# An antibody Fv against a RalGPS1-like protein

The starting design is an antibody Fv, with a heavy chain (HC) and a light chain (LC), seated against a helix of a Ras-specific guanine nucleotide-releasing factor RalGPS1-like protein from Boreoeutheria. All structures and binding outcomes here are computed, not measured.

Target sequence: MEGPLRRKTLLKEGRKPALASWSRYWVILSGSTLLYYGAKSLRGTDRKHYKSTPGKKVSIVGWMVQLPDDPEHPDIFQLNNPEKGNVYKFQTGSRFHAILWHKHLDDACKSNRPQ

Starting design: VH: EVQLQESGPSLVKPSQTLSLTCSVTGDSVSSNVWSWIRKFPGNKLEYMGYIYLSGSSDYHPSLKSRISITRDTSKNQHYLQLSSVTTEDTATYYCANFTLQYWGEGTLVTVSA VL: DIVLTQSPATLSVTPGDSVSLSCRASQSVNNYLHWYQQKSHESPRLLIKYTSTLESGIPSRFSGSGSGTDFTLSINSVETEDFGMYFCQQTGQDPLTFGGGTKLEIK

Predicted structure:
């Protein structure tokens, strides 16, 4: 699962961050790991508009994902790290992709493999 | 492998409710997002709606007033209900997963007096 | 609603020919354009997702290209099992929509 997402940090370690703005990433979900590739331009959603190397690599095992029922913002999902108290809001650009990301992320968060 | 099978009546009278069942094997109905699609005479396809992991559903706006997609996790099935049908609802009905990778065999439903 | 216009409506070819099928969107769908094949008496089969990504198990003679509003499905050296209907579908905007289809038939 991969594609362009906008991310905003709602909570960092349980607290609202001083600066909360949307950042653009190409995001790849590989197994239970999210790879974030920062944008190279202000606009554009093709892979070429994003960096070729990941800036962040994060395991999401044990995290939680929510698909809000907000008709004014149908393209949003939220991703929570309950251990650290981090909460992220994501914009996908369409309800279809919000649902698709939610499905894949839900599987990945629940793929806790104790081995 | 995920397998899907539609079942239900092949003939429905105008003004009645069309009711179809999709039986799922190889996956849990509660672990995926499931879709209904129909193909009209003349090869026009319509994405009717889908049911989420939560059990909530979204519908094509033109159908929203008369469509219901539900599920029964104990039977591993999901369902399509379309009320107040007309001859324009005559189509082959398919169930599928959300990304349309896995399709049922389809069932022809004729709406006729 | 995003309208997907497929052309030609019918394409008559001999096995071994190479062909291109067109899908045009009324608005940009970025790369959120997918292709399906439906043979007589069968269910639709996903061929290509996200414009150019071949679905697992689909022969390499199928390829997809385009972006935004103009998309092409190409079949290099058509085989007898390739005859049937081909549909494009977009997932860039609700409601999700399909093209009207192209019939690939034997000449």
């Amino acid at each position: 699962m991969e594609g362009p997402l906008r991310r905003k940090t709602l909570l960092k370690e349980g607290r609202k961050p001083a600066l909360a703005s949307w950042s653009r990433y190409w995001v790849i979900l590989s197994g239970s790991t999210l790879l974030y590739y920062g944008a190279k331009s202000l606009r554009g959603t093709d892979r070429k508009h994003y960096k070729s190397t990941p800036g962040k690599k994060v395991s999401i095992v044990g995290w939680m994902v929510q698909l809000p029922d907000d008709p004014e913002h149908p393209d949003i999902f939220q991703l929570n790290n309950p251990e650290k108290g981090n909460v992220y809001k994501f914009q996908t650009g369409s309800r279809f992709h919000a649902i698709l990301w939610h499905k894949h992320l839900d599987d990945a968060c629940k793929s806790n493999r104790p081995q | 492998e995920v397998q899907l099978q539609e079942s239900g009546p092949s003939l429905v009278k105008p003004s009645q409710t069309l009711s179809l069942t999709c039986s799922v094997t190889g996956d849990s109905v509660s672990s995926n997002v499931w879709s209904w699609i129909r193909k009209f005479p003349g090869n026009k396809l319509e994405y009717m709606g889908y049911i989420y992991l939560s059990g909530s559903s979204d519908y094509h706006p033109s159908l929203k007033s008369r469509i219901s997609i539900t599920r029964d996790t104990s039977k591993n099935q999901h369902y399509l209900q379309l009320s107040s049908v007309t001859t324009e609802d005559t189509a082959t009905y398919y169930c599928a997963n959300f990304t349309l990778q896995y399709w049922g065999e389809g069932t022809l439903v004729t709406v006729s007096a | 609603d995003i309208v997907l216009t497929q052309s030609p409506a019918t394409l008559s070819v001999t096995p071994g020919d190479s062909v291109s099928l067109s899908c045009r969107a009324s608005q940009s769908v970025n790369n959120y354009l997918h292709w399906y094949q439906q043979k007589s008496h069968e269910s639709p089969r996903l061929l290509i997702k996200y414009t150019s990504t071949l679905e697992s198990g689909i022969p390499s003679r199928f390829s997809g290209s385009g972006s935004g509003t103009d998309f092409t499905l190409s079949i290099n050296s058509v085989e007898t099992e390739d005859f049937g209907m081909y549909f494009c579908q977009q997932t860039g905007q609700d409601p999700l929509t399909f093209g009207g289809g192209t019939k690939l038939e034997i000449k």

Numbering runs sequentially along each chain, and residues without an HC or LC label belong to the target.

HC Val33, HC Tyr50, HC Tyr52 and HC Phe98 surround the helix's Ile99, while HC Phe98, LC Thr91 and LC Leu96 meet Phe96. LC Tyr32 lies against His97. At one end, HC Asp58 forms a salt bridge with Arg95; at the other, HC Asn32 and HC Leu53 touch Lys103.

## Around Arg95 and Phe96

HC Tyr52 touches Leu67 and Ile99 and hydrogen-bonds to Arg95. LC Thr91 contacts Phe96 and makes a backbone hydrogen bond with His97, while HC Thr99 and LC Asp94 only graze the helix. How would HC Tyr52Phe, HC Thr99Ser, LC Thr91Asn and LC Asp94Ser together change the interaction?

Prediction: They would weaken it greatly. No reliable pose emerges, and the four replacements cannot be judged separately.

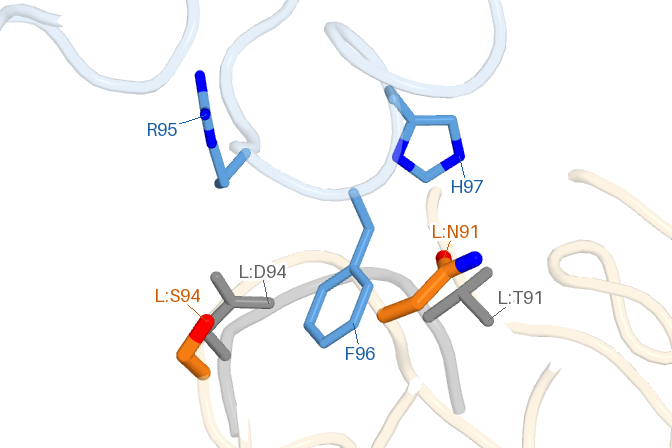
LC Thr91Asn and LC Asp94Ser near Arg95, Phe96 and His97, with old side chains gray, new ones orange and target residues blue. Throughout, dashed lines are the polar contacts of just the one model drawn; only those that persist from model to model count as bonds in the text.

Would HC Tyr52Asp alone, removing the ring that lies against Leu67 and Ile99, disrupt binding?

Prediction: No, binding looks undisturbed. The aspartate only brushes Leu67, Arg95 and Ile99. Its negative charge near Arg95 may offset the lost packing.

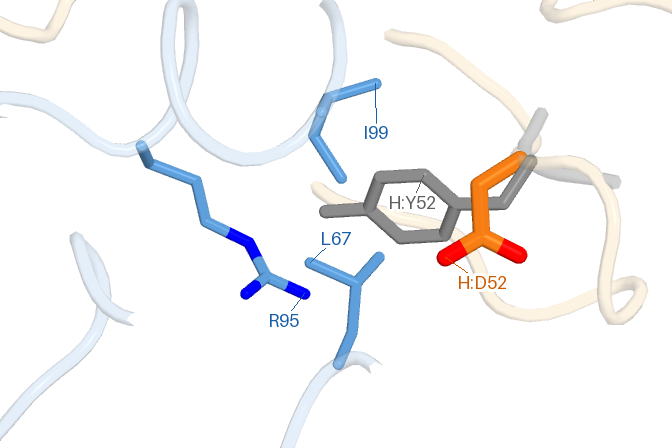
HC Tyr52Asp with Leu67, Arg95 and Ile99.

LC Gly92 lightly touches Gly93 and Ser94. Is LC Gly92Thr an upgrade?

Prediction: Yes, and this design becomes the current lead. The threonine's contacts stay just as faint, but HC Leu53 gains His102 and HC Asp58 loses its salt bridge. Replacing a flexible glycine may steady the loop, though local contacts do not explain the gain.

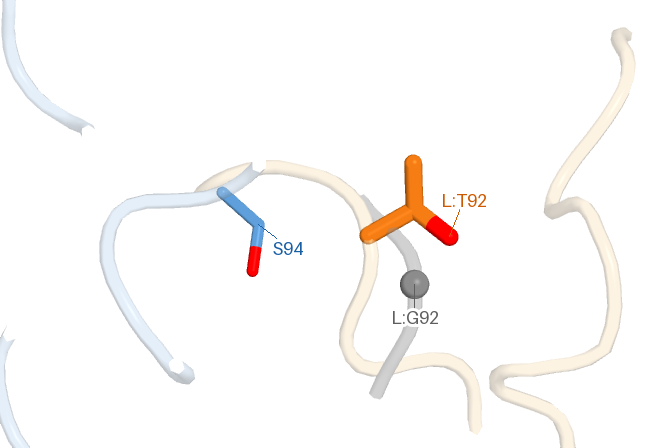
LC Gly92Thr beside Ser94.

HC Asp58 now grazes Arg95, and LC Thr92 grazes Gly93 and Ser94. LC Asp94 rests on Arg95, and LC Leu96 on Phe96. True or false: a design with HC Asp58Tyr, LC Thr92Leu, LC Asp94Asn and LC Leu96Ala binds less tightly than the current lead.

Prediction: True, far less tightly, with no dependable pose. Removing two acids near Arg95 and trimming a hydrophobic partner of Phe96 could both contribute.

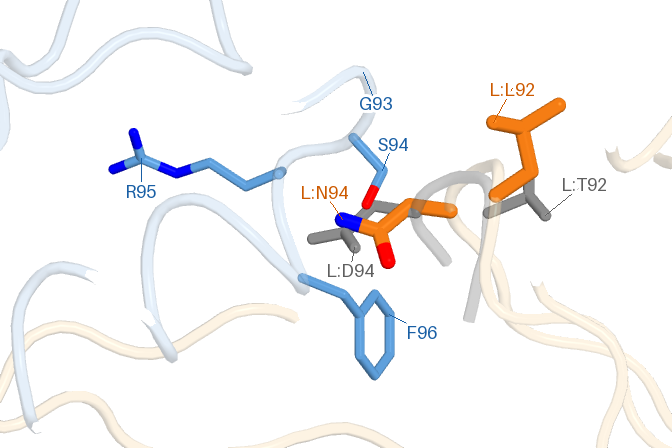
LC Thr92Leu and LC Asp94Asn with Gly93, Ser94, Arg95 and Phe96.

## Along the helix and its flanks

HC Tyr52 spans Leu67, Arg95 and Ile99, and HC Leu53 meets His102, Lys103 and Asp106. LC Tyr32 covers His97, and LC Thr91 touches Phe96. Do HC Tyr52Thr, HC Leu53Ala, LC Tyr32Lys and LC Thr91Asp compromise recognition?

Prediction: Yes, severely. The complex has no convincing arrangement, perhaps because packing is stripped away while charges arrive beside Phe96 and His97.

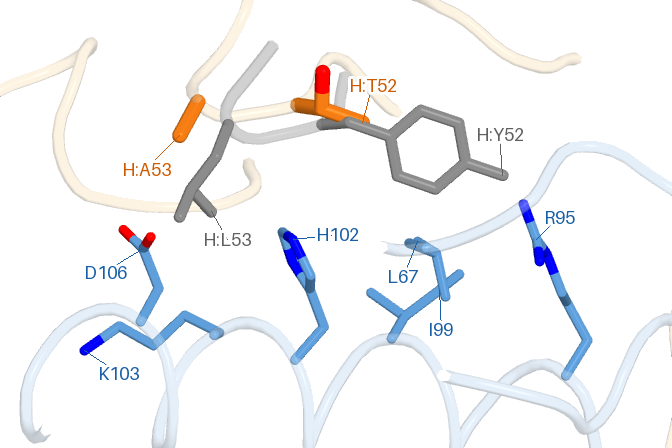
HC Tyr52Thr and HC Leu53Ala, overlaid on the earlier pose, with Leu67, Arg95, Ile99, His102, Lys103 and Asp106.

LC Thr51 has no steady contact with the target. Would LC Thr51Ile hurt how the antibody sticks?

Prediction: No, likely no real effect. The HC Asp58 salt bridge returns and LC Tyr32 hydrogen-bonds to the backbone of the target's Thr92, but the isoleucine itself finds no partner. The current lead stays.

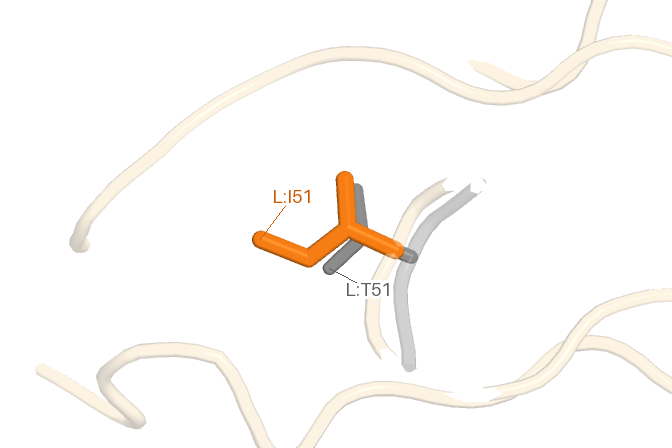
LC Thr51Ile, with no target residue close enough to draw.

How would HC Leu53Tyr, at the side chain touching His102, Lys103 and Asp106, change the interaction?

Prediction: It would weaken it sharply, leaving no trustworthy pose. A long, rigid ring probably cannot fit where the leucine nestles against the helix.

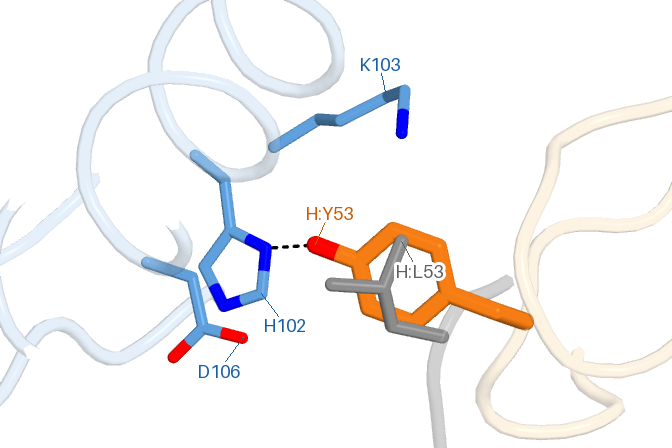
HC Leu53Tyr with His102, Lys103 and Asp106.

LC Thr91 sits against Phe96. Would LC Thr91Pro disrupt binding?

Prediction: Yes, badly, and no clear pose remains. Proline removes both the hydroxyl and the backbone NH and may distort this closely fitted loop.

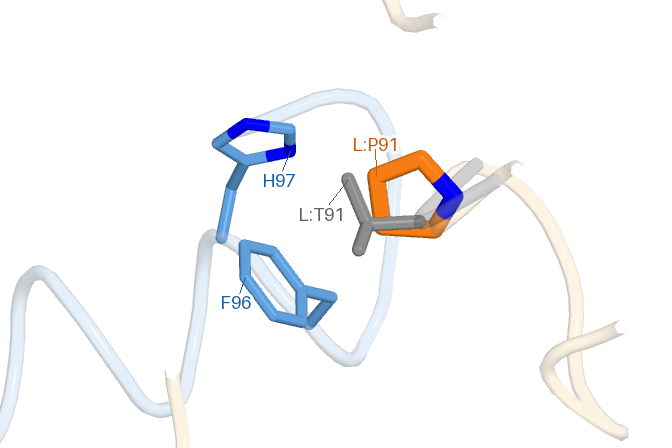
LC Thr91Pro with Phe96 and His97.

HC Asn32 skims Lys103, HC Tyr52 and HC Leu53 line the helix from Arg95 to Asp106, and LC Leu96 meets Phe96. Is combining HC Asn32Gln, HC Tyr52Phe, HC Leu53Ile and LC Leu96Phe an upgrade?

Prediction: No, a steep downgrade without a credible pose. Each replacement looks conservative, but crowding at Phe96 or loss of the hydrogen bond to Arg95 might matter.

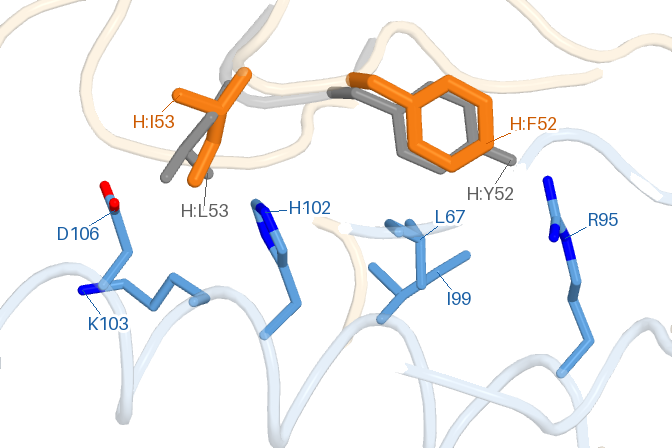
HC Tyr52Phe and HC Leu53Ile with Leu67, Arg95, Ile99, His102, Lys103 and Asp106.

## Beside Phe96, Ile99 and Arg95

True or false: LC Thr91Trp, which enlarges a side chain touching Phe96, gives looser binding than the current lead.

Prediction: True, much looser, with no settled pose. The indole is probably too bulky. Alongside the proline result, this suggests a site closely matched to threonine.

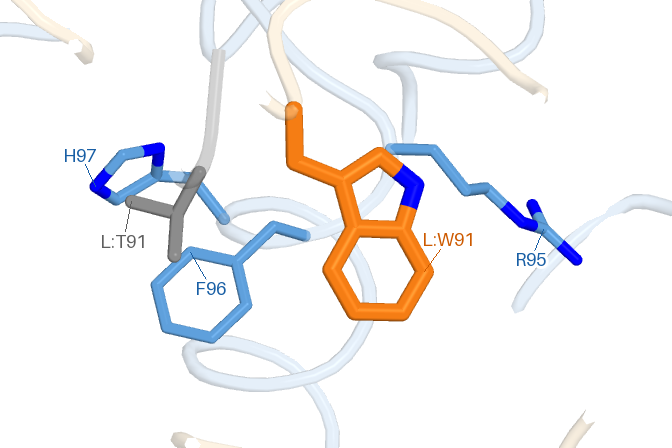
LC Thr91Trp with Arg95, Phe96 and His97.

HC Tyr50 leans on Ile99. Does HC Tyr50Phe compromise recognition?

Prediction: Yes, heavily; the antibody cannot be placed with confidence. Only a hydroxyl is removed, and it has no evident hydrogen bond to the target, so the contacts leave this loss unexplained.

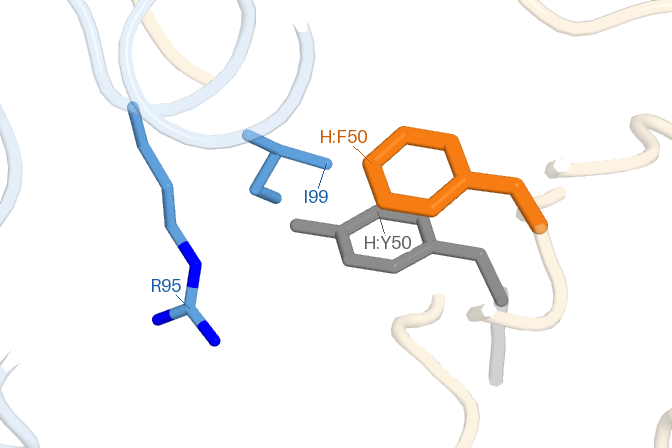
HC Tyr50Phe with Arg95 and Ile99.

HC Asp58 makes only glancing contact with Arg95. Would HC Asp58Gly hurt the antibody's hold?

Prediction: Yes, it hurts. The glycine has no steady target contact, HC Leu53 loses His102 and Asp106, and HC Thr99 loses Leu100. The aspartate may help position the heavy chain even without a firm salt bridge.

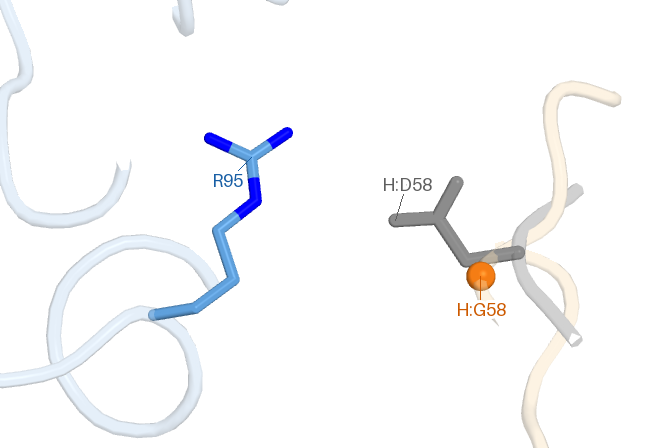
HC Asp58Gly near Arg95.

## The Lys103 end and the light-chain edge

HC Ser31 brushes Lys103 and Asp107, and HC Leu53 touches His102, Lys103 and Asp106. HC Phe98 meets Phe96 and Ile99, and LC Tyr32 meets His97. How would HC Ser31Glu, HC Leu53Tyr, HC Phe98Trp and LC Tyr32Leu change the interaction?

Prediction: They would weaken it drastically, with no reliable pose. HC Leu53Tyr does this by itself, so little can be inferred about the other three.

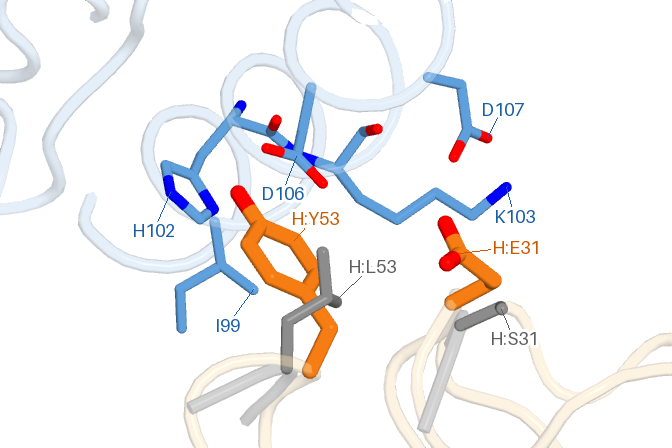
HC Leu53Tyr and HC Ser31Glu, overlaid on the earlier pose, with Ile99, His102, Lys103, Asp106 and Asp107.

HC Val33 rests on Ile99, HC Leu53 on His102, Lys103 and Asp106, and HC Thr99 on Leu100. LC Asn31 has no steady partner. Would HC Val33Ile, HC Leu53Ile, HC Thr99Ser and LC Asn31Ser disrupt binding?

Prediction: No, they enhance it, and all four carry forward in the current lead. Both isoleucines pack against Lys103, and HC Ser99 keeps Leu100. LC Ser31 hydrogen-bonds to Thr45 and touches Asp46.

Elsewhere, HC Ser31 gains a backbone hydrogen bond with Lys103, LC Tyr32 reaches Pro4, and HC Tyr52 trades Leu67 and Arg95 for a hydrogen bond to His102. The antibody seems to settle into a broader footprint, though no single replacement can take the credit.

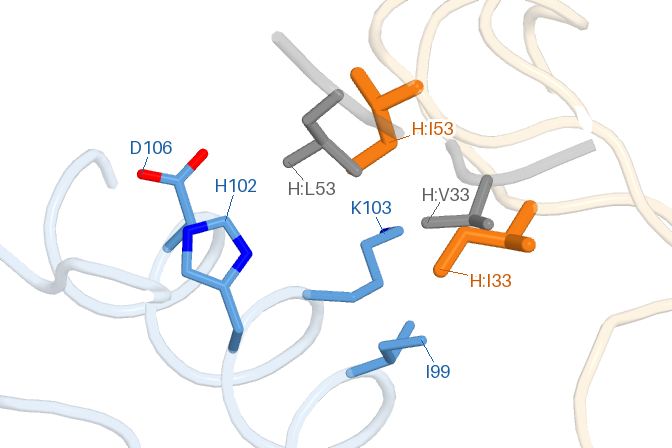
HC Leu53Ile and HC Val33Ile with Ile99, His102, Lys103 and Asp106.

HC Tyr52 now contacts Ile99 and His102, HC Ser99 touches Leu100, LC Thr92 skims Gly93 and Ser94, and LC Leu96 meets Phe96. Is combining HC Tyr52Phe, HC Ser99Leu, LC Thr92Gly and LC Leu96Met an upgrade?

Prediction: No, a large downgrade with no convincing pose. It undoes the helpful LC Gly92Thr and may crowd Leu100. HC Tyr52Phe recurs in poor designs but never appears alone, so its role is uncertain.

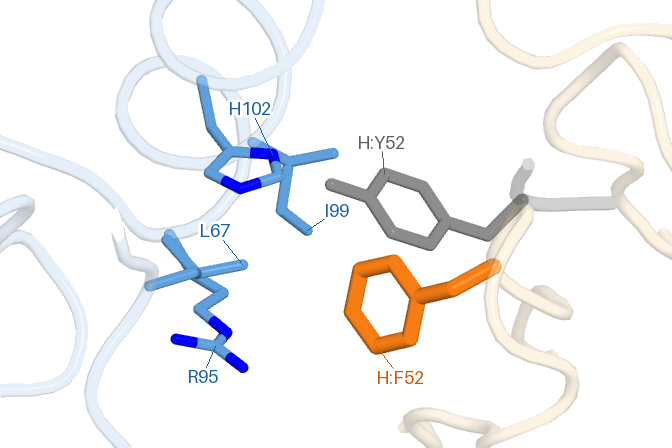
HC Tyr52Phe with Leu67, Arg95, Ile99 and His102.

In the current lead, LC Thr51 just reaches Asp46. True or false: adding LC Thr51Ile here makes binding less tight.

Prediction: False; binding is much tighter, and the replacement is kept. The isoleucine packs against Asp46, and framework residue LC Lys49 gains a salt bridge with Glu2. HC Tyr52 loses its hydrogen bond to His102, and LC Ser31 loses some of its bonds to Thr45. This previously neutral replacement probably helps because the target's loop is now within reach.

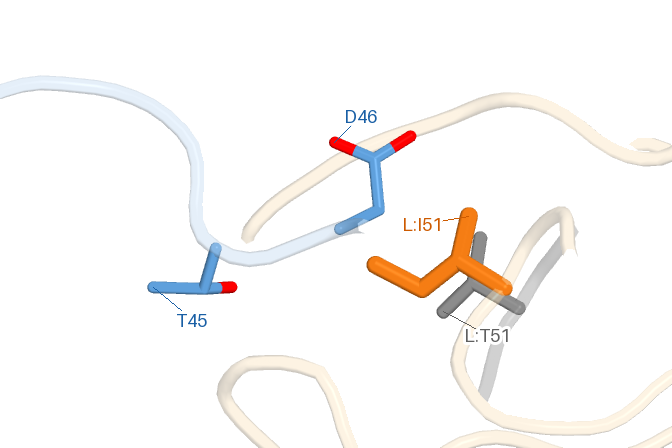
LC Thr51Ile with Thr45 and Asp46.

## What the target wants

This design is the best overall, predicted to bind far better than the start and with a confidently modelled interface. It carries HC Val33Ile, HC Leu53Ile, HC Thr99Ser, LC Asn31Ser, LC Thr51Ile and LC Gly92Thr.

Final design: VH: EVQLQESGPSLVKPSQTLSLTCSVTGDSVSSNIWSWIRKFPGNKLEYMGYIYISGSSDYHPSLKSRISITRDTSKNQHYLQLSSVTTEDTATYYCANFSLQYWGEGTLVTVSA VL: DIVLTQSPATLSVTPGDSVSLSCRASQSVNSYLHWYQQKSHESPRLLIKYISTLESGIPSRFSGSGSGTDFTLSINSVETEDFGMYFCQQTTQDPLTFGGGTKLEIK

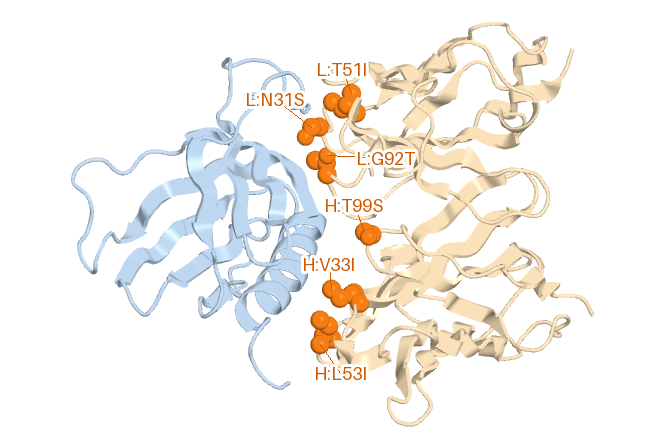
The whole final complex, with the target pale blue, the antibody pale orange and side chains that differ from the start as orange spheres.

The predictions favor a snug, largely hydrophobic cradle for Phe96, Ile99 and Leu100, built from HC Tyr50, HC Phe98, LC Thr91 and LC Leu96. Lys103 suits branched aliphatic side chains at HC 33 and HC 53. Threonine is preferred to glycine at LC 92, while HC 52 tolerates tyrosine or aspartate in the starting design.

They also favor extending the light chain's reach, with serine at LC 31 beside Thr45, isoleucine at LC 51 against Asp46, and LC Lys49 paired with Glu2. LC Tyr32 and LC Tyr50 bridge Pro4 and His97, and the latter also meets Trp26.

The replacements to avoid, by these predictions, are tyrosine at HC 53, proline or tryptophan at LC 91, phenylalanine at HC 50 and glycine at HC 58.